Biochemist: What are the molecules, and how does the starting design sit?

The target is a RiboL-PSP-HEPN domain-containing protein from Panagrolaimus sp. PS1159, possibly just one domain: MDSDSIKGIVNHTFVLQLLTKGTEQLRRIFRERWDILRTINLDFTEWKNDELSGKELIKLCNSVQSNKKGKVFTLDQSIFKKFKEGKIDFWDITVSNSAIQVVSAAICNLGISTNKKEDKLISDLRVVRNDVVHEKDSKLTEAQFVKYWDRVERVV

The starting minibinder is: KSRLTKEDMKEFVSELLKELDKLKEKIKEKYEDNKDDDDEDKGEDAIKKVEDAVQERLELFRRLFR

Co-folded model of the target and the binder:
């Protein structure tokens, strides 16, 4: 195994670990947008990190999906199960992104714009995670490492 | 706000080192199954390169906490 391959694997491992810390920002953004929603729609309560909050999110999913322009999300059963449990601290990047999409769509349907700077951070994290997870041989070149690290560092 | 705490740093470093130990173990297994003396030297060199790369990258990580 040559030096470039070893460095590439180390680079990949470092970026993956930083992405895990970036997920905490997605969970924070979800909570903030949930609070915006419940300020306007009193049917929604403070997020309590339990199945009751999970049921409220599922109710919101169903409401958003019934919008005639709303093919905004494809939810597989694993994401739906995580929503139902309502325990944000167990949400990975994929679950967190899906939850943000749901609550953001609901806010936008009420005529409220989301924070554009946050939306870029969410998009950057999703793109980097998808690219890194799908990298062949789990290796990053030096140029890829610098690019991905800089983008994720801004989220953390 | 989402500043990383000292506990987050310890957790990150601990998990990272665990994943890198898995890499070192795979390298040792690859070269220990071979009875060629050149392969044993390559295994030690590869492990050193992992350690060197980790140290170089840890300085970038520490920047996040300054």
């Amino acid at each position: 195994m040559d030096s470039d391959s070893i460095k590439g694997i180390v680079n990949h491992t470092f970026v993956l670990q930083l992405l895990t810390k970036g997920t905490e920002q997605l969970r924070r953004i979800f909570r903030e947008r949930w609070d915006i929603l419940r300020t306007i729609n009193l049917d929604f309560t403070e997020w309590k990190n339990d199945e009751l909050s999970g049921k409220e999110l599922i109710k919101l999913c169903n409401s958003v999906q019934s919008n005639k322009k709303g093919k905004v999300f494809t939810l597989d059963q694993s994401i739906f199960k995580k929503f139902k449990e309502g325990k944000i601290d167990f949400w990975d990047i994929t679950v967190s992104n899906s939850a943000i999409q749901v609550v953001s769509a609901a806010i936008c349907n009420l005529g409220i714009s989301t924070n554009k700077k946050e939306d870029k951070l969410i998009s950057d994290l999703r793109v980097v995670r998808n690219d890194v997870v799908h990298e062949k041989d789990s290796k990053l070149t030096e140029a890829q490492f610098v690019k991905y690290w800089d983008r994720v560092e801004r989220v953390v | 706000k989402s500043r990383l705490t000292k506990e987050d740093m310890k957790e990150f470093v601990s998990e990272l080192l665990k994943e890198l130990d898995k890499l070192k173990e795979k390298i040792k297994e690859k070269y220990e199954d071979n009875k060629d003396d050149d392969d044993e030297d390559k295994g030690e060199d590869a492990i050193k390169k992992v350690e060197d790369a980790v140290q170089e990258r840890l300085e970038l990580f520490r920047r996040l906490f300054r």

Structural biologist: The binder has two helices and no reliable placement on the target. Every structure and binding effect we discuss is computed rather than measured.

Biochemist: What about Leu64Phe, in the binder's second helix?

Structural biologist: Leu64 has no dependable partners to report. Predicted affinity is essentially unchanged, and the binder's position remains uncertain, so the starting design stays as the parent sequence.

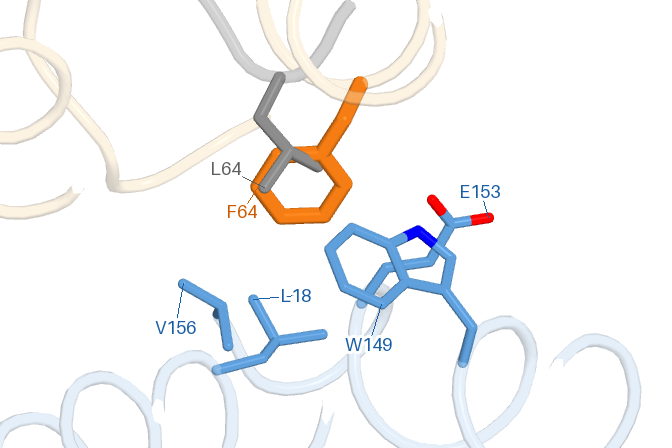
Leu64Phe near target Leu18, Trp149 and Glu153, with the old side chain gray, the new one orange and target residues blue. Here and below, any dashes link polar atoms that lie close in one sampled model; the text follows the consensus of the predictions, so the two can differ.

Biochemist: And Leu20Met, in the first helix?

Structural biologist: Leu20's contacts are equally uncertain. Predicted affinity is higher, and this becomes the parent sequence. The binder now has a defined placement, with Met20 against target Val10 and Thr13. Flexible methionine may fit there better than branched leucine.

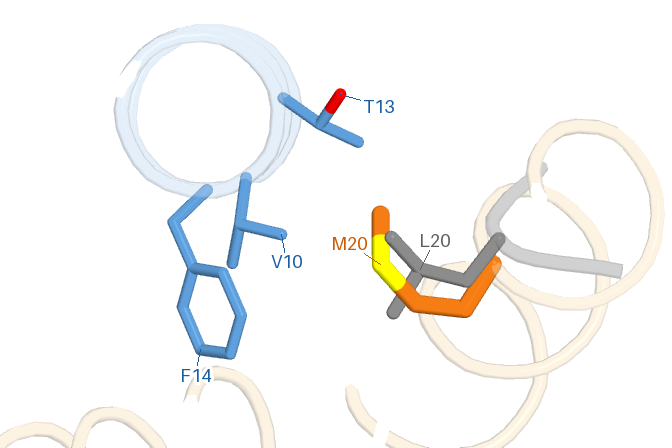
Leu20Met with target Val10, Thr13 and Phe14.

Biochemist: Lys30Pro together with Arg57Tyr?

Structural biologist: Lys30, in the first helix, grazes target Met1. Arg57, in the second, hydrogen-bonds to target Asn11, lies against Phe14 and Phe145, and forms a salt bridge with Glu142. The pair is predicted to destabilize the complex and is dropped. The placement becomes unreliable. Proline could disrupt the helix and tyrosine cannot keep the salt bridge, so either might be responsible.

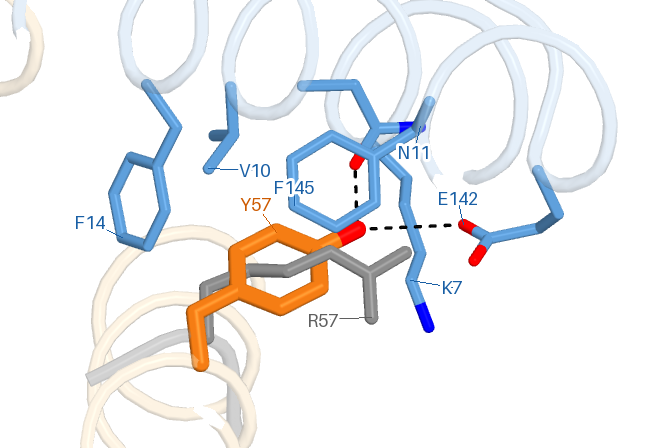
Arg57Tyr with target Asn11, Phe14, Glu142 and Phe145.

Biochemist: What does Phe12Tyr do?

Structural biologist: Phe12, in the first helix, rests against target Phe14, Gln17 and Lys21. With tyrosine, predicted affinity is lower and the docking is uncertain, so phenylalanine stays. Perhaps the added hydroxyl lacks room or a hydrogen-bond partner.

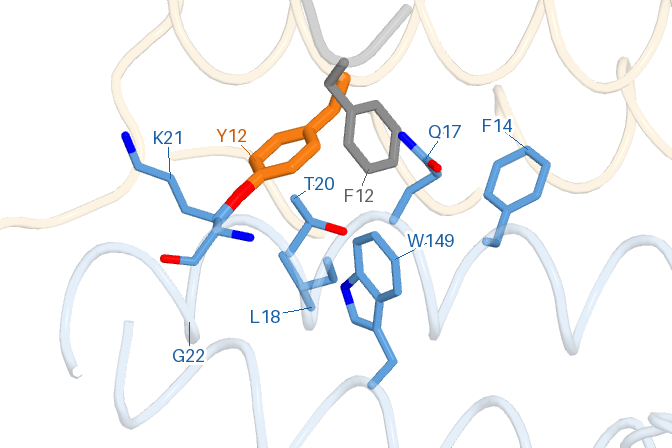
Phe12Tyr with target Phe14, Gln17, Leu18 and Lys21.

Biochemist: Asp45Lys?

Structural biologist: Asp45, in the second helix, has no lasting contact with the target. Reversing its charge leaves predicted affinity about level, and the mutation is not kept. Lysine finds no steady partner either, which probably explains the indifference.

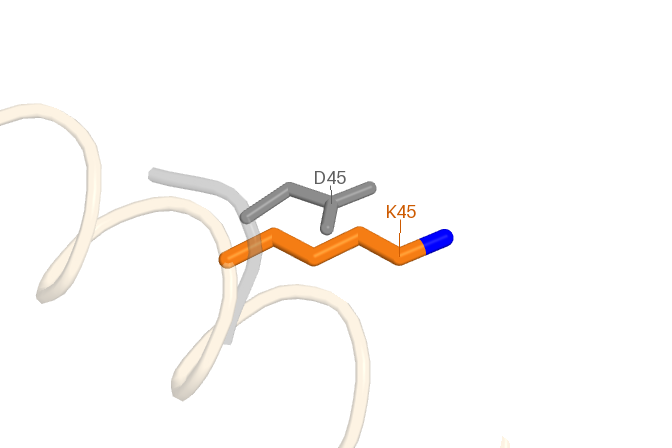
Asp45Lys, with no target residue close enough to draw.

Biochemist: How about Leu16Asp?

Structural biologist: Leu16 reaches from the first helix to target Phe14. Predicted affinity is much lower, and the variant is discarded. The binder loses its defined placement, plausibly because burying a carboxylate against a nonpolar ring means shedding water with little in return.

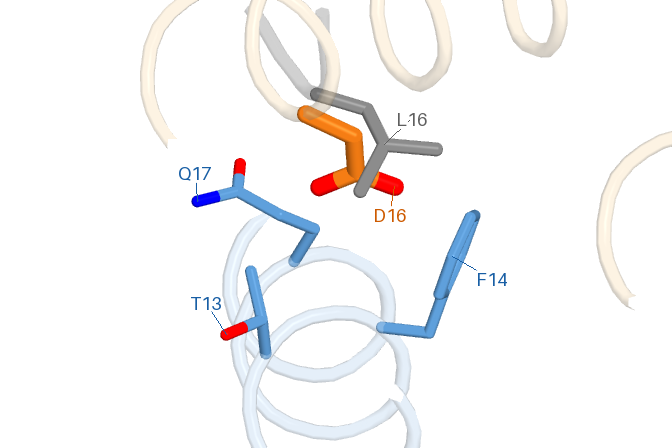
Leu16Asp with target Thr13, Phe14 and Gln17.

Biochemist: And Glu56Pro?

Structural biologist: Glu56, in the second helix, forms a salt bridge with target Lys7. Predicted affinity hardly moves, so the parent sequence stands. Pro56 makes no steady target contact, while binder Val54 gains one with target Val10. The bridge seems dispensable, though the contacts don't explain why a helical proline is tolerated.

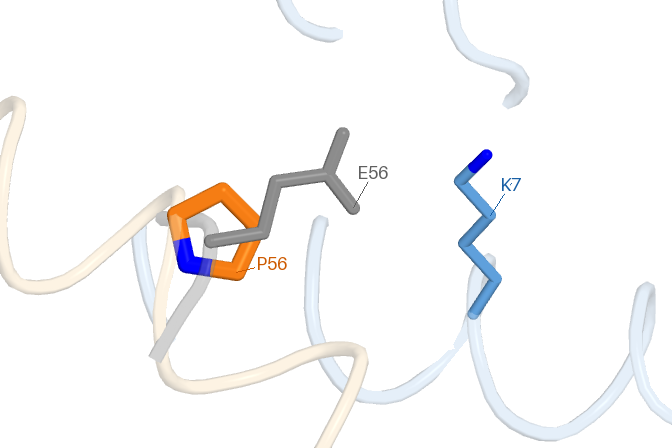
Glu56Pro with target Lys7.

Biochemist: What happens with Lys49Val?

Structural biologist: Lys49, in the same helix, lies against target Ser3 and Ile6. This mutation is predicted to stabilize the complex greatly and is carried forward. Val49 keeps both partners, binder Phe61 gains target Leu18, and the Glu56 bridge disappears. A compact nonpolar group probably suits Ile6, and removing a positive charge near target Lys7 may help.

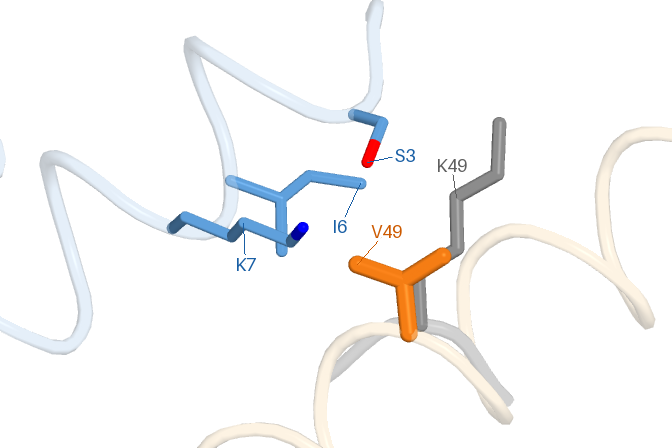
Lys49Val with target Ser3, Ile6 and Lys7.

Biochemist: And Ala46Leu, one turn away?

Structural biologist: Ala46 only brushes target Ile6. Predicted affinity is higher, so leucine joins the parent sequence. It reaches target Met1 and Asp2, likely covering surface that alanine cannot. Binder Ile27 also meets target Ile6, and binder Ser2 hydrogen-bonds to the backbone of target Val156.

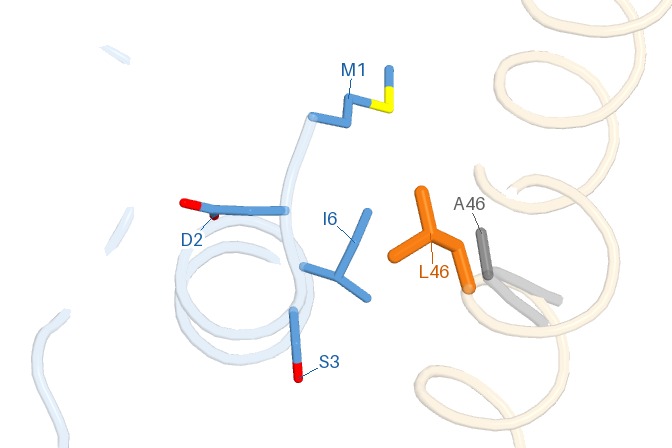
Ala46Leu with target Met1, Asp2 and Ile6.

Biochemist: What about Arg3Lys with Leu4Phe, in the binder's opening loop?

Structural biologist: Arg3 lies against target Gln25 and the like-charged Arg28, and shares a backbone hydrogen bond with Val156. Leu4 touches target Lys21 and Val156. Together the mutations give lower predicted affinity, and neither is kept. Phe4 adds target Leu18, but binder Phe61 loses it, and Lys3 has no steady partner. Either loss could matter.

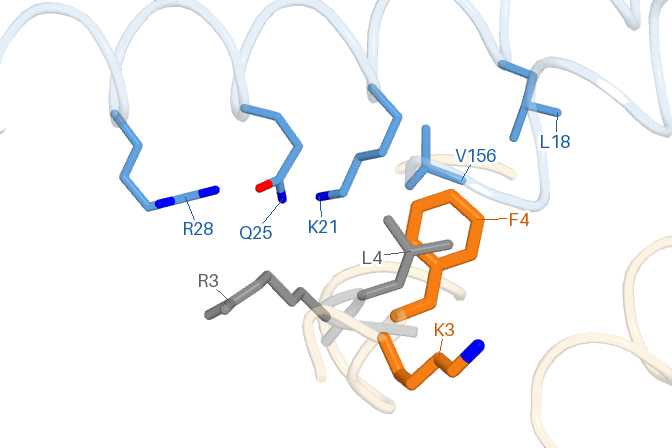
Arg3Lys and Leu4Phe with target Leu18, Lys21, Gln25, Arg28 and Val156.

Biochemist: Ser2Asp, in that same loop?

Structural biologist: Ser2 has its hydrogen bond to the target's Val156 backbone. Aspartate is predicted to destabilize the complex, so serine stays. Asp2 forms a salt bridge with target Arg28, but the hydrogen bond goes, and binder Arg3 leaves target Gln25 and Arg28. The new bridge apparently doesn't repay that rearrangement.

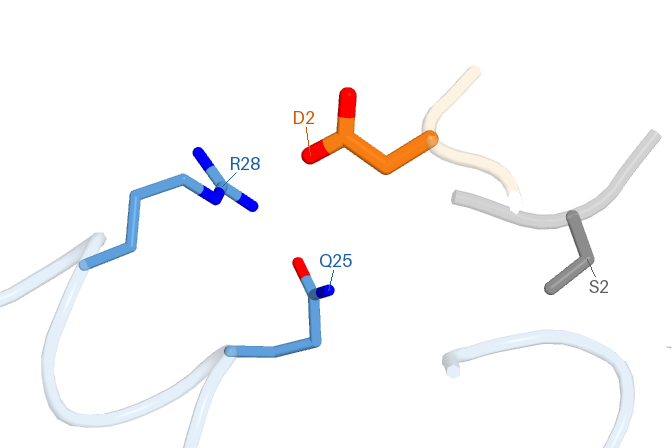
Ser2Asp with target Gln25 and Arg28, the old binder overlaid on the new pose.

Biochemist: Val54Thr?

Structural biologist: Val54, in the second helix, touches target Phe14. Predicted affinity is about the same, and valine is retained. Threonine keeps the contact, presumably because its shape is so similar.

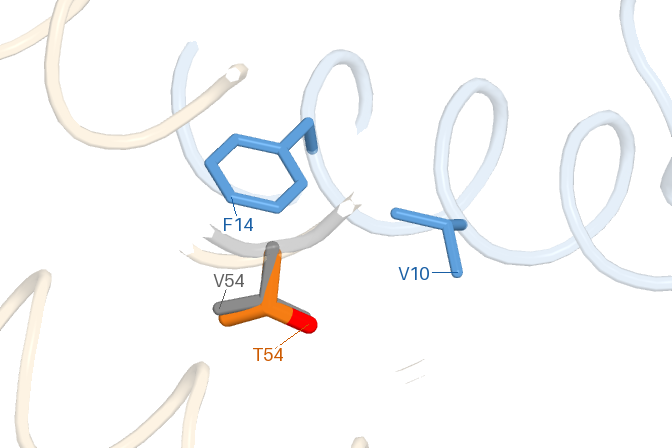
Val54Thr with target Val10 and Phe14.

Biochemist: And Leu4Phe paired with Lys30Glu?

Structural biologist: Leu4 still touches target Lys21 and Val156, and Lys30 skims Met1. Predicted affinity is higher, and both enter the parent sequence. Phe4 adds target Gln25 and Val155, while Glu30 hydrogen-bonds to the Met1 backbone. Binder Asp8 bridges to target Arg28 as Arg3 moves away from it, and binder Lys26 meets target Met1 as Leu46 leaves. Better charge pairing may contribute, but Phe4 has now fared both ways in different company, so neither mutation earns sole credit.

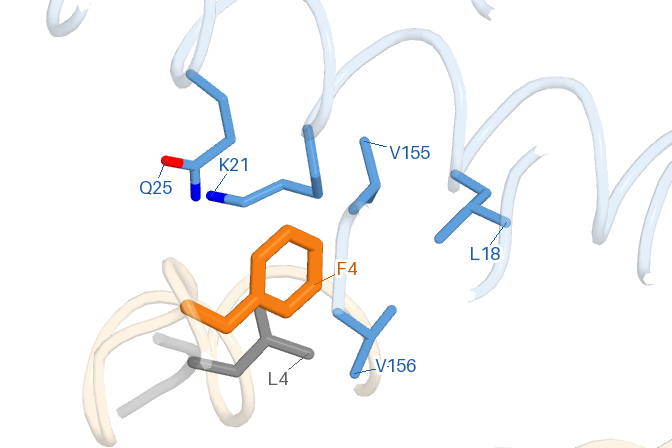
Leu4Phe with target Lys21, Gln25, Val155 and Val156.

Biochemist: Leu16Phe with Tyr31Phe, both in the first helix?

Structural biologist: Leu16 now contacts target Thr13, Phe14 and Gln17, and Tyr31 hydrogen-bonds to the Met1 backbone. The combination is predicted to stabilize the complex and is adopted. Phe16 keeps the same neighbors, Phe31 only grazes Met1, and binder Ile27 gains contact with Met1. A larger ring at 16 may fill the site better, though the two effects cannot be separated.

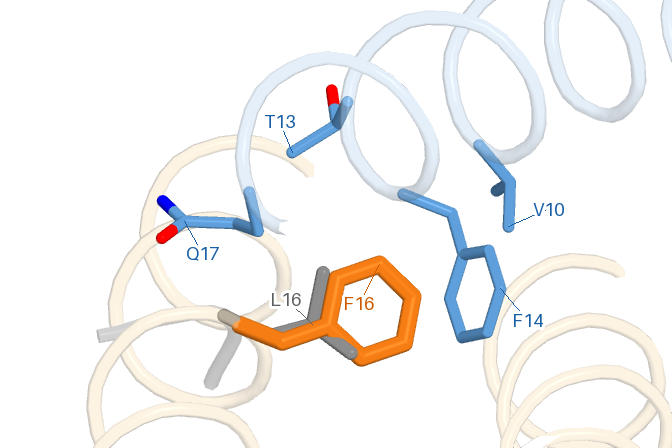
Leu16Phe with target Thr13, Phe14 and Gln17.

Biochemist: What does Phe61Tyr do?

Structural biologist: Phe61, in the second helix, sits against target Phe14 and Leu18. Here predicted affinity is lower, so phenylalanine remains. Tyr61 trades Leu18 for Val156, and binder Lys26 loses target Met1. The hydroxyl may push the ring out of a nonpolar niche.

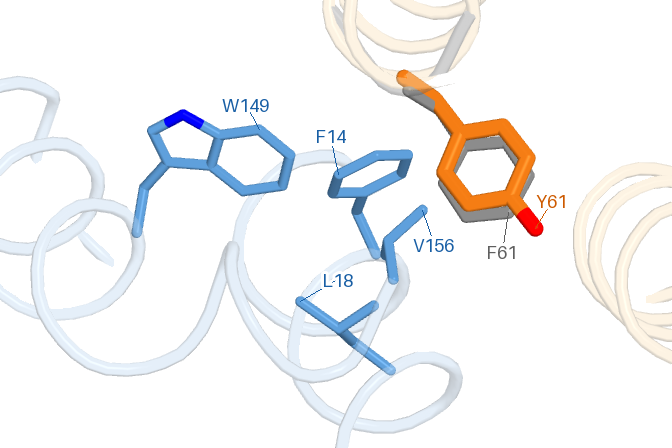
Phe61Tyr with target Phe14, Leu18 and Val156.

Biochemist: And Glu15Asn?

Structural biologist: Glu15, in the first helix, makes glancing contact with target Gln17. Predicted affinity shows no clear change, and glutamate stays. Asn15 is just as marginal, suggesting a peripheral position, although binder Phe16 gains target Val10.

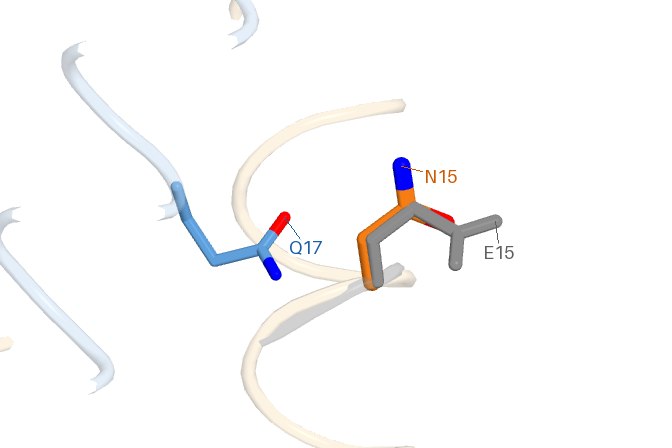
Glu15Asn with target Gln17.

Biochemist: Which design is best overall?

Structural biologist: The one carrying Leu4Phe, Leu16Phe, Leu20Met, Lys30Glu, Tyr31Phe, Ala46Leu and Lys49Val. Its predicted affinity is far higher than the start's, and its interface is modelled with confidence.

Its sequence is: KSRFTKEDMKEFVSEFLKEMDKLKEKIKEEFEDNKDDDDEDKGEDLIKVVEDAVQERLELFRRLFR

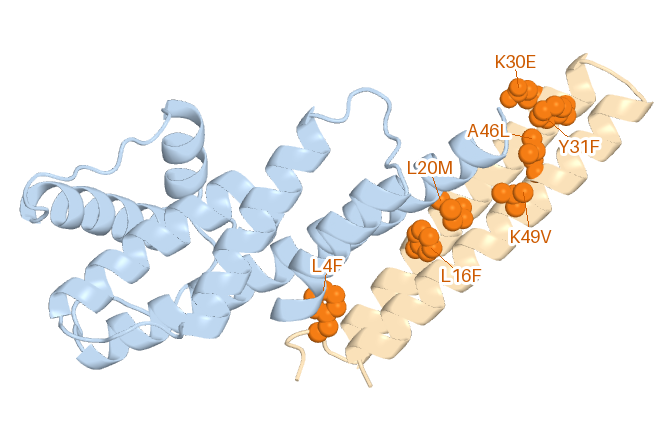
The whole final complex, with the target pale blue, the binder pale orange and side chains that differ from the start as orange spheres.

Biochemist: So what does this target want from a binder?

Structural biologist: The predictions favor nonpolar coverage along the target's first helix. Binder Leu46 and a compact Val49 cover target Ile6, Met20 covers Val10 and Thr13, and phenylalanines at 12, 16 and 61 surround Phe14. Binder Leu60 and Leu64 extend the surface to target Trp149, and Phe4 reaches Val156.

Charged partners line the edges: binder Arg57 with target Glu142, Asp8 with Lys21 and Arg28, and Arg3 with Glu32 and Glu118, though none is tested alone. Binder positions 15, 45, 54 and 56 tolerate the substitutions tried. The predictions argue against aspartate at 16, tyrosine at 12 or 61, and gaining a salt bridge at 2 at the cost of the loop's existing contacts.